Client: The target is a cupin domain protein from Planctomycetia: MQQNLFGNIPSSLPDELIETLASGDKVRVERIVSQGHHSAEDFWYDQEEAEWVLLLKGNARLVFQDPAEAVELQPGDYVLIAAHRKHRVDWTAPDTQTIWLAVFFRESTDD

The starting minibinder is: DLDRLAERAERLADELARNGLPDAAEDARRTLEQIEAWYEERRDDPDPERRRGVRTDYRRMLINAMSRFAQLLQ

This is the structural model for those sequences.
């Protein structure tokens, strides 16, 4: 059964739309849709999973610590965020929808 | 809306205990307590733009936690 990442998105987004698209023991795939939503300045995500995130539509800025870095994203850009790498969403475009595809995964210890 | 989301997160944490995962359940409760404490300190910020960002982070923290709890229950 075929689905489309650009479909079934409400025109109004008071909150981010976050949907799990697939989930396994060590992997989770989400679509995230933002429209002006962003992190508070004093919050930093620190997660057990690595996160590979692709921006499909819109524009956004991610901010990282250790080392400090700001990354501007446009459609087609992706970032691999290592486990425990502190980051936050500094900005998403307020006058368009920004569509993200995020893959969260844990590194194998079988090797 | 936020209250319902937080209630769902608590129910998933309780399910970890009921499913024989008491260490995971304790870790989940501690995580949710930290999320709630963070939010309670910031929810009434006088700046509307700041409140919006805090709401965004709180929602995302709860959803991320629930996703992790659900993965453990599989």
């Amino acid at each position: 059964m075929q689905q489309n990442l650009f479909g079934n998105i409400p025109s109004s987004l008071p909150d981010e739309l976050i949907e799990t698209l697939a989930s396994g023991d060590k992997v989770r795939v989400e679509r995230i849709v933002s429209q002006g939503h962003h992190s508070a300045e004093d919050f930093w995500y620190d997660q057990e999973e690595a996160e590979w995130v692709l921006l499909l539509k819109g524009n956004a800025r991610l901010v990282f610590q250790d080392p400090a870095e700001a990354v501007e994203l446009q459609p087609g850009d992706y970032v691999l965020i290592a486990a425990h790498r502190k980051h936050r969403v500094d900005w998403t475009a307020p006058d368009t929808q920004t569509i993200w595809l995020a893959v969260f995964f844990r590194e194998s210890t079988d090797d | 809306d936020l209250d319902r989301l937080a209630e769902r997160a608590e129910r998933l944490a309780d399910e970890l205990a009921r499913n024989g995962l008491p260490d995971a359940a304790e870790d989940a409760r501690r995580t949710l307590e930290q999320i709630e404490a963070w939010y309670e300190e910031r929810r009434d910020d006088p700046d509307p733009e700041r409140r919006r960002g805090v709401r965004t982070d709180y929602r995302r923290m709860l959803i991320n936690a629930m996703s992790r709890f659900a993965q453990l229950l599989q």

Consultant: All structures here, and all verdicts on whether binding rises, falls or holds, are computed rather than measured.

Client: What does the binder change T56V do?

Consultant: It is expected to leave affinity about the same. In the binder's third helix, T56 only grazes target E16, H37 and H38. Valine, similar in size but nonpolar, rests against both histidines, while binder R60 loses contact with target I32. The starting design remains the incumbent, our best so far.

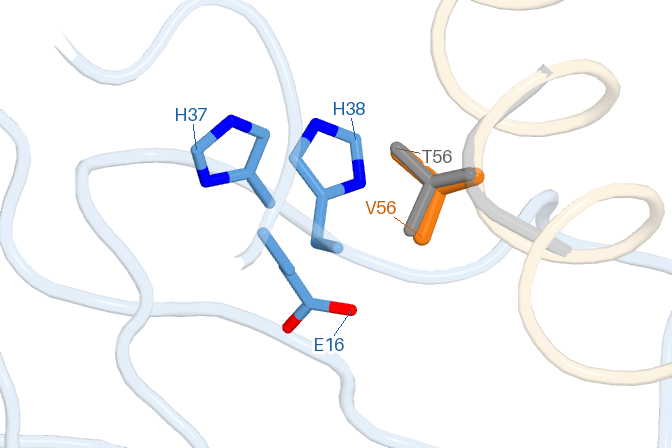
T56V beside target E16, H37 and H38, with the old side chain gray, the new one orange and target residues blue. These views use one predicted model apiece and draw its polar contacts as dashes; the text goes by what most predictions agree on, which may be fewer bonds.

Client: What about R55H, next door?

Consultant: Predicted binding is essentially unchanged, so the incumbent stays. The salt bridge from binder R55 to target D15 becomes a hydrogen bond, and binder Q71 gains a hydrogen bond to target R28. These polar contacts may make up for the lost charge pair.

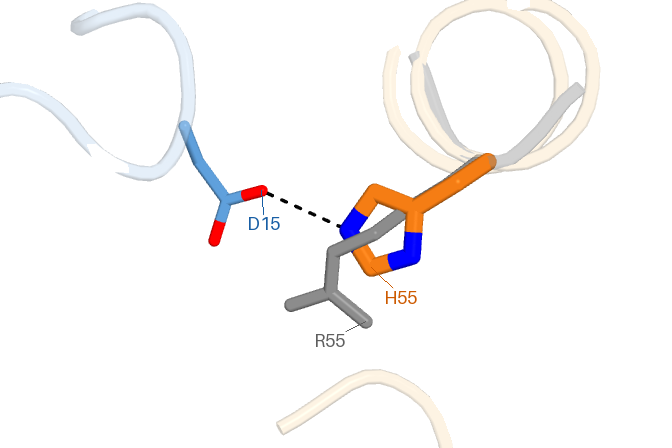
R55H with target D15.

Client: And the same swap in R60H?

Consultant: That candidate is a poorer predicted binder. Binder R60 lies against target I18, I32 and Y45. Histidine keeps I18 and Y45 and hydrogen-bonds to target E16, but no longer reaches I32. Arginine's long, charged side chain probably suits this partly hydrophobic, partly acidic patch better.

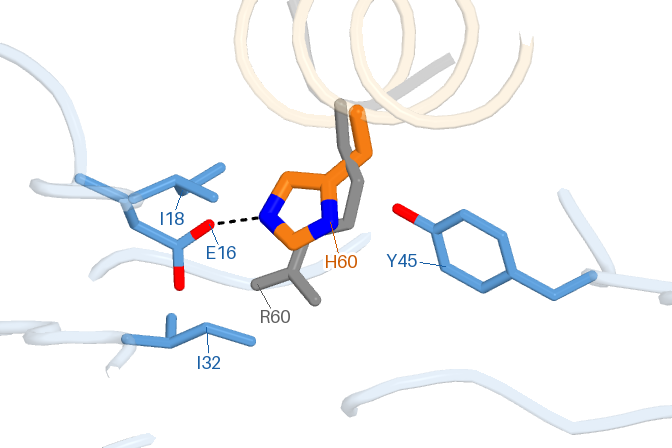
R60H among target E16, I18, I32 and Y45.

Client: How does E49Q fare?

Consultant: It is expected to preserve affinity, and is not adopted. Binder E49 leans on target H38 and hydrogen-bonds to it, whereas glutamine hardly reaches it. That interaction seems to contribute little.

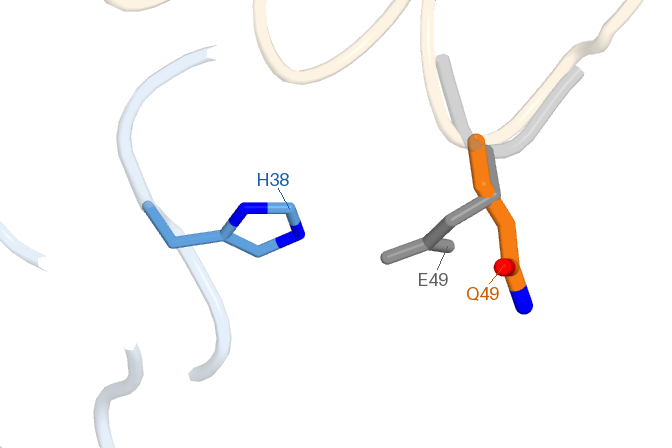
E49Q near target H38.

Client: Suppose R59S and R68E come together?

Consultant: The pair is predicted to destabilize the complex. Binder R59 rests on target D15 and hydrogen-bonds to the E16 backbone, while serine makes no lasting contact. Binder position 68 merely brushes the target, at E49 before and R106 after. Losing arginine's hold on the acidic loop is a plausible cause, but other contacts shift too, and neither change is seen alone.

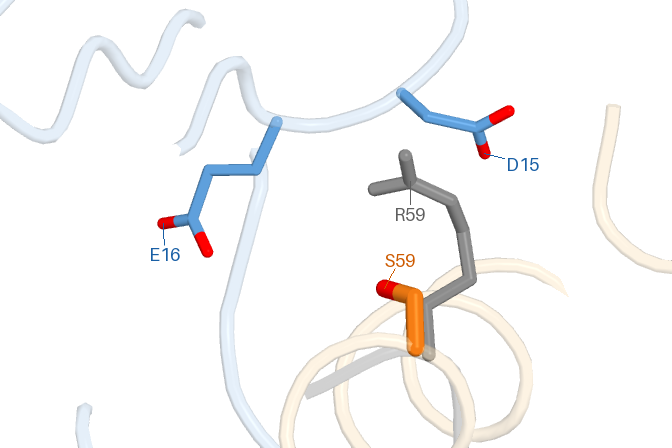
R59S beside target D15 and E16.

Client: What happens with T56L?

Consultant: It is expected to reduce affinity sharply. The candidate has no reliable docked arrangement, so its contacts cannot be read. Since threonine and valine both fit near target H37 and H38, leucine may be too large or the wrong shape for that space.

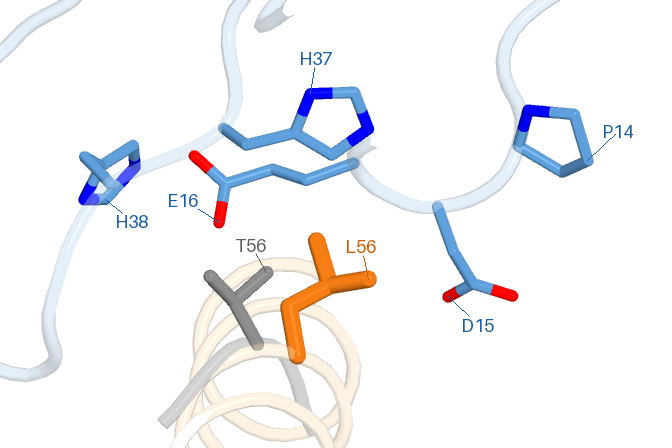
T56L laid onto the incumbent's pose, with target P14, D15, E16, H37 and H38.

Client: How about E49V with R60K?

Consultant: This is a far poorer predicted binder, with no trustworthy placement on the target. In the incumbent, binder E49 meets target H38, and R60 meets target I18, I32 and Y45. The earlier single changes make R60K the likelier culprit, perhaps because lysine keeps the charge without arginine's flat guanidinium group, but E49V cannot be cleared.

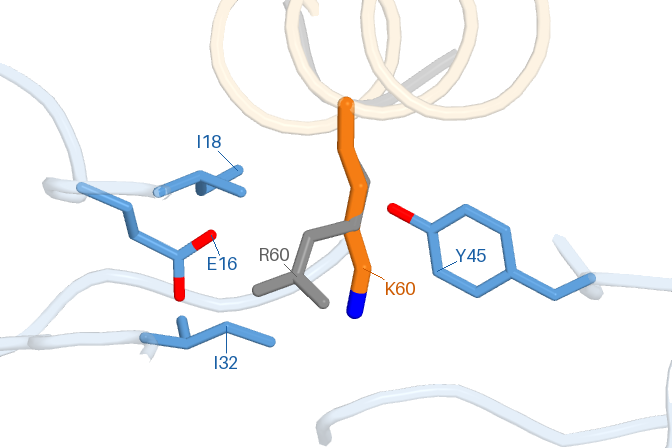
R60K among target E16, I18, I32 and Y45.

Client: What does D57F do?

Consultant: It is predicted to destabilize the complex severely. Binder D57 hydrogen-bonds to target S39, Y45 and the A40 backbone, and sits against F43. No dependable pose emerges with phenylalanine, presumably because its bulky ring cannot accept those bonds and crowds the site.

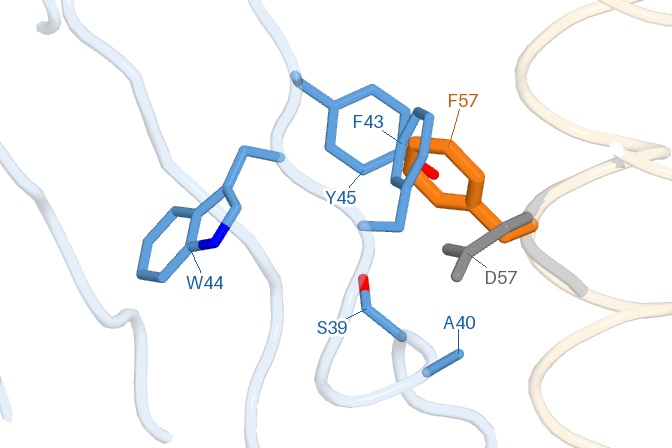
D57F laid onto the incumbent's pose, with target S39, A40, F43, W44 and Y45.

Client: And R50E together with N64R?

Consultant: This candidate is expected to enhance affinity and becomes the incumbent. Binder position 50 trades a salt bridge with target D42 for contact with A40 and a hydrogen bond to the E41 backbone, despite E41's like charge. Binder N64 only skims target R28 and Y45, whereas the longer arginine forms a salt bridge with target E30 and lies against F104, though near the positive R28.

Elsewhere, binder T56 meets target E16 and binder Q71 hydrogen-bonds to target R28, while binder R42 loses its bridge to target D42. The gains apparently outweigh the costs, but neither change can take sole credit.

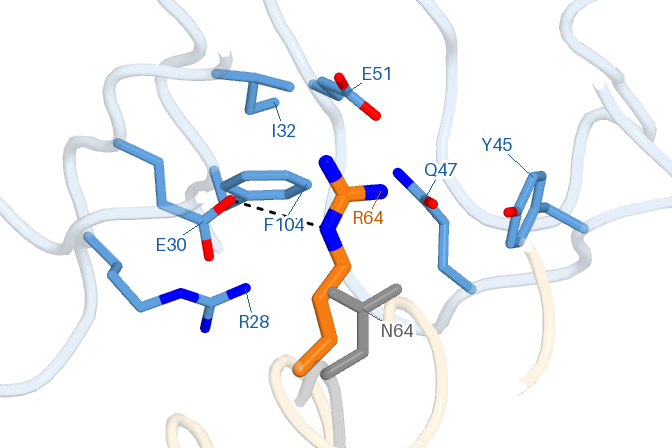
N64R with target R28, E30, Y45, Q47, E51 and F104.

Client: On that design, what does R55A do?

Consultant: Predicted affinity is greatly reduced. Binder R55 loses its salt bridge to target D15, and alanine offers no stable contact in return. Given that histidine is tolerated in the starting design, this position seems to need a polar partner for D15.

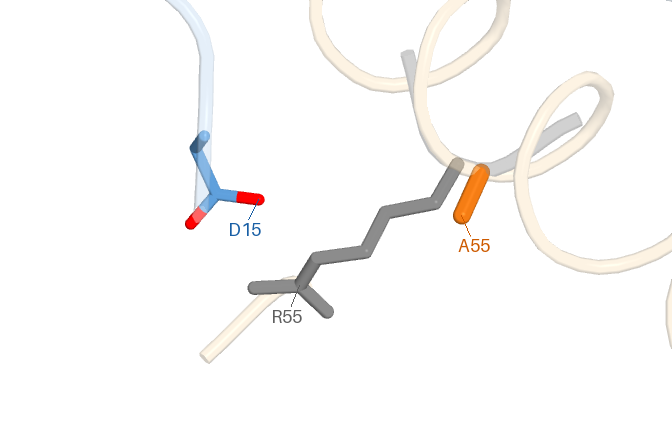
R55A with target D15.

Client: What about Q74L, at the binder's C-terminus?

Consultant: It is an equivalent predicted binder, so the incumbent keeps glutamine. Q74 brushes target S23 and G24, and leucine settles against G24. Such peripheral contact probably buries too little surface to matter.

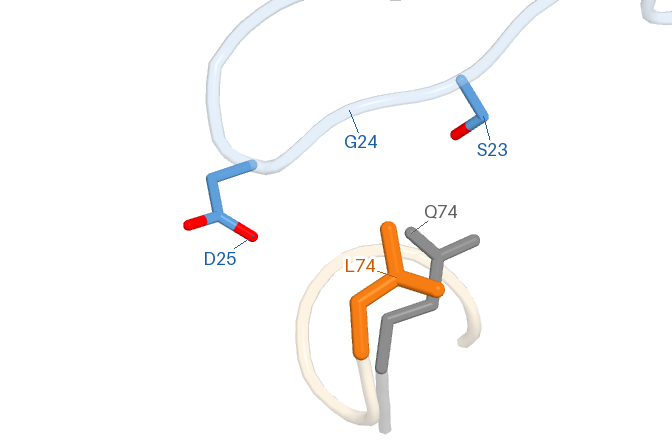
Q74L near target S23, G24 and D25.

Client: How does S67G turn out?

Consultant: It is predicted to stabilize the complex and is carried forward. Binder S67 presses against target R28, which glycine scarcely touches. Binder R64 gains a hydrogen bond to target Q47, while binder R60 leaves target I18. Glycine usually costs helix stability, so the benefit may come from giving neighboring side chains room, though the contacts do not settle this.

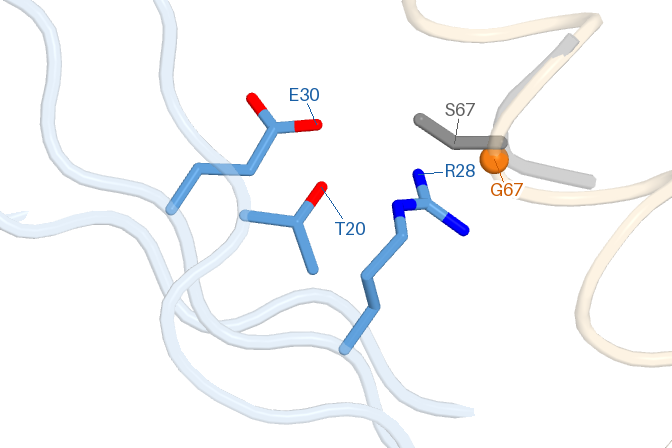
S67G beside target T20, R28 and E30.

Client: What if E50D is combined with D57E?

Consultant: Together they are expected to reduce affinity drastically, leaving no credible bound pose. Both keep their charge but alter their reach. A shorter residue at binder position 50 may miss the target's E41 backbone, and a longer one at 57 may overshoot target S39, A40 and Y45. Their effects cannot be separated.

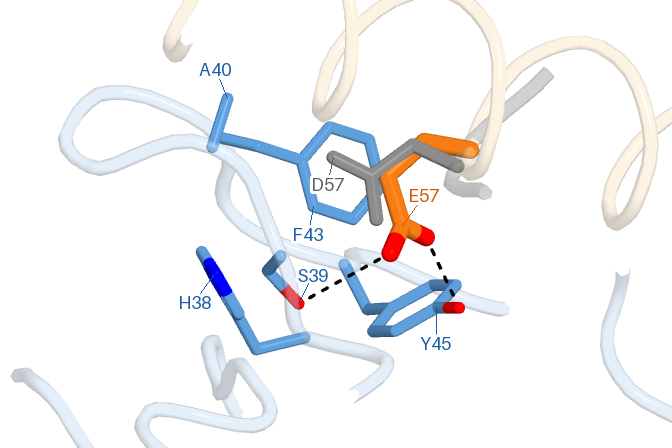
D57E among target H38, S39, A40, F43 and Y45.

Client: And G53Y with R64W?

Consultant: That makes a much poorer predicted binder, whose position on the target is uncertain. In the incumbent, G53 lightly touches target H38, S39 and A40, while R64 now forms a salt bridge with target E51 alongside its Q47 and F104 contacts. Tyrosine could crowd the loop, and tryptophan cannot supply the charge. Either or both may be responsible.

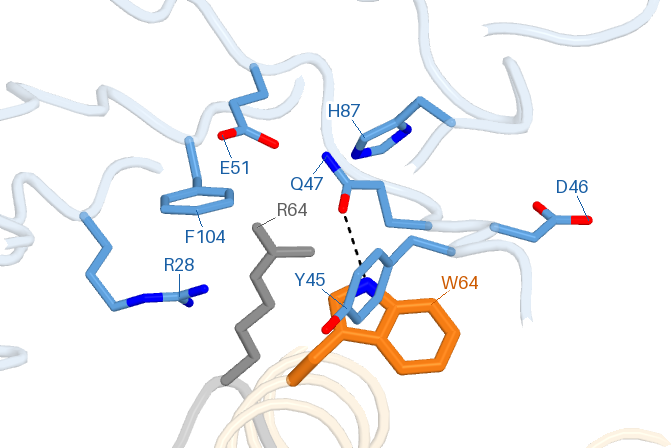
R64W with target R28, Y45, Q47, E51 and F104.

Client: What comes of E50T plus G53A?

Consultant: The complex is predicted to be about as stable, and the incumbent stands. Threonine gives up binder E50's contacts with target A40 and E41, while alanine's methyl group nestles against target H38 and A40. The loss and gain may cancel, or both may be minor.

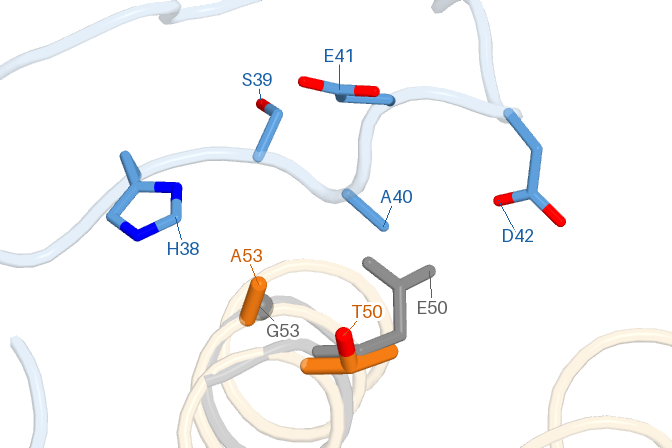
G53A and E50T along target H38, S39, A40, E41 and D42.

Client: And G53E on its own?

Consultant: It is expected to reduce affinity. Unlike glycine, glutamate lies firmly against target H38, S39 and A40, and it hydrogen-bonds to H38. However, binder E49 loses its packing against H38, and binder E50 loses target A40 and the E41 backbone. The larger, negative side chain seems to displace its acidic neighbors.

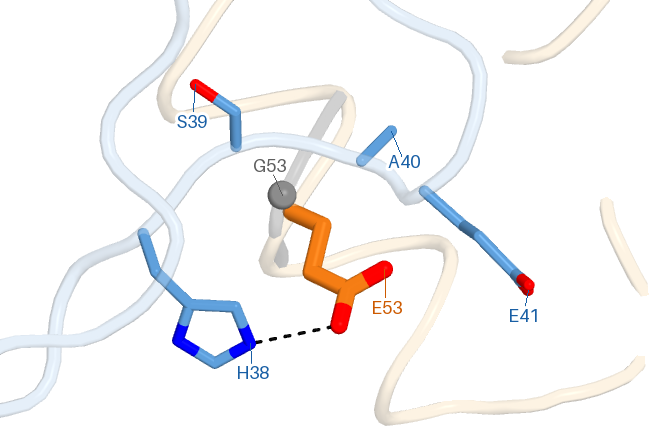
G53E beside target H38, S39, A40 and E41.

Client: Which design is best overall?

Consultant: The best predicted binder carries R50E, N64R and S67G, and its interface is modelled with confidence: DLDRLAERAERLADELARNGLPDAAEDARRTLEQIEAWYEERRDDPDPEERRGVRTDYRRMLIRAMGRFAQLLQ

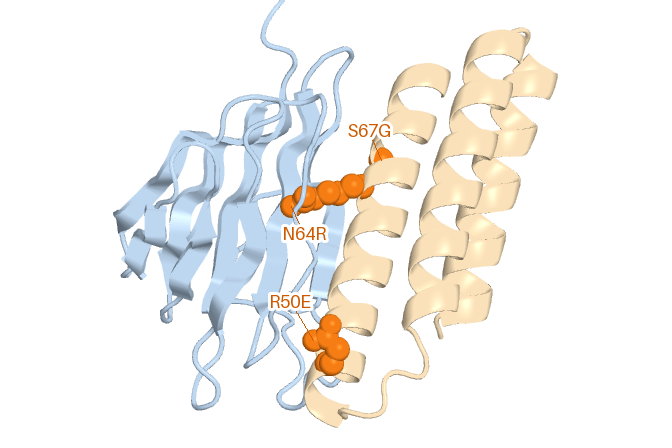
The final complex, with the target pale blue, the binder pale orange and the changes R50E, N64R and S67G as orange spheres.

Client: So what does this target want from a binder?

Consultant: The predictions favor a third helix with well-placed polar side chains: aspartate at 57 for target S39, A40 and Y45, a hydrogen-bond donor at 55 for target D15, and arginine at 60 for target E16 and Y45. They also support arginine at 59 for the target's D15 and E16 loop, and at 64 for target Q47, E51 and F104, though that evidence comes from paired changes, as it does for glutamate at 50. Binder W38 and M61 cover target F43, binder I63 meets target I18, and binder Q71 bonds to target G24, V27 and R28, but no candidate tests these positions.

Where the helix runs close to the target, the predictions favor small residues: glycine or perhaps alanine at 53, threonine or valine at 56, and glycine at 67. They argue against bulk at 53, 56 and 57, against leaving target D15 without its partner at 55, and against assuming that side chains of the same charge are interchangeable.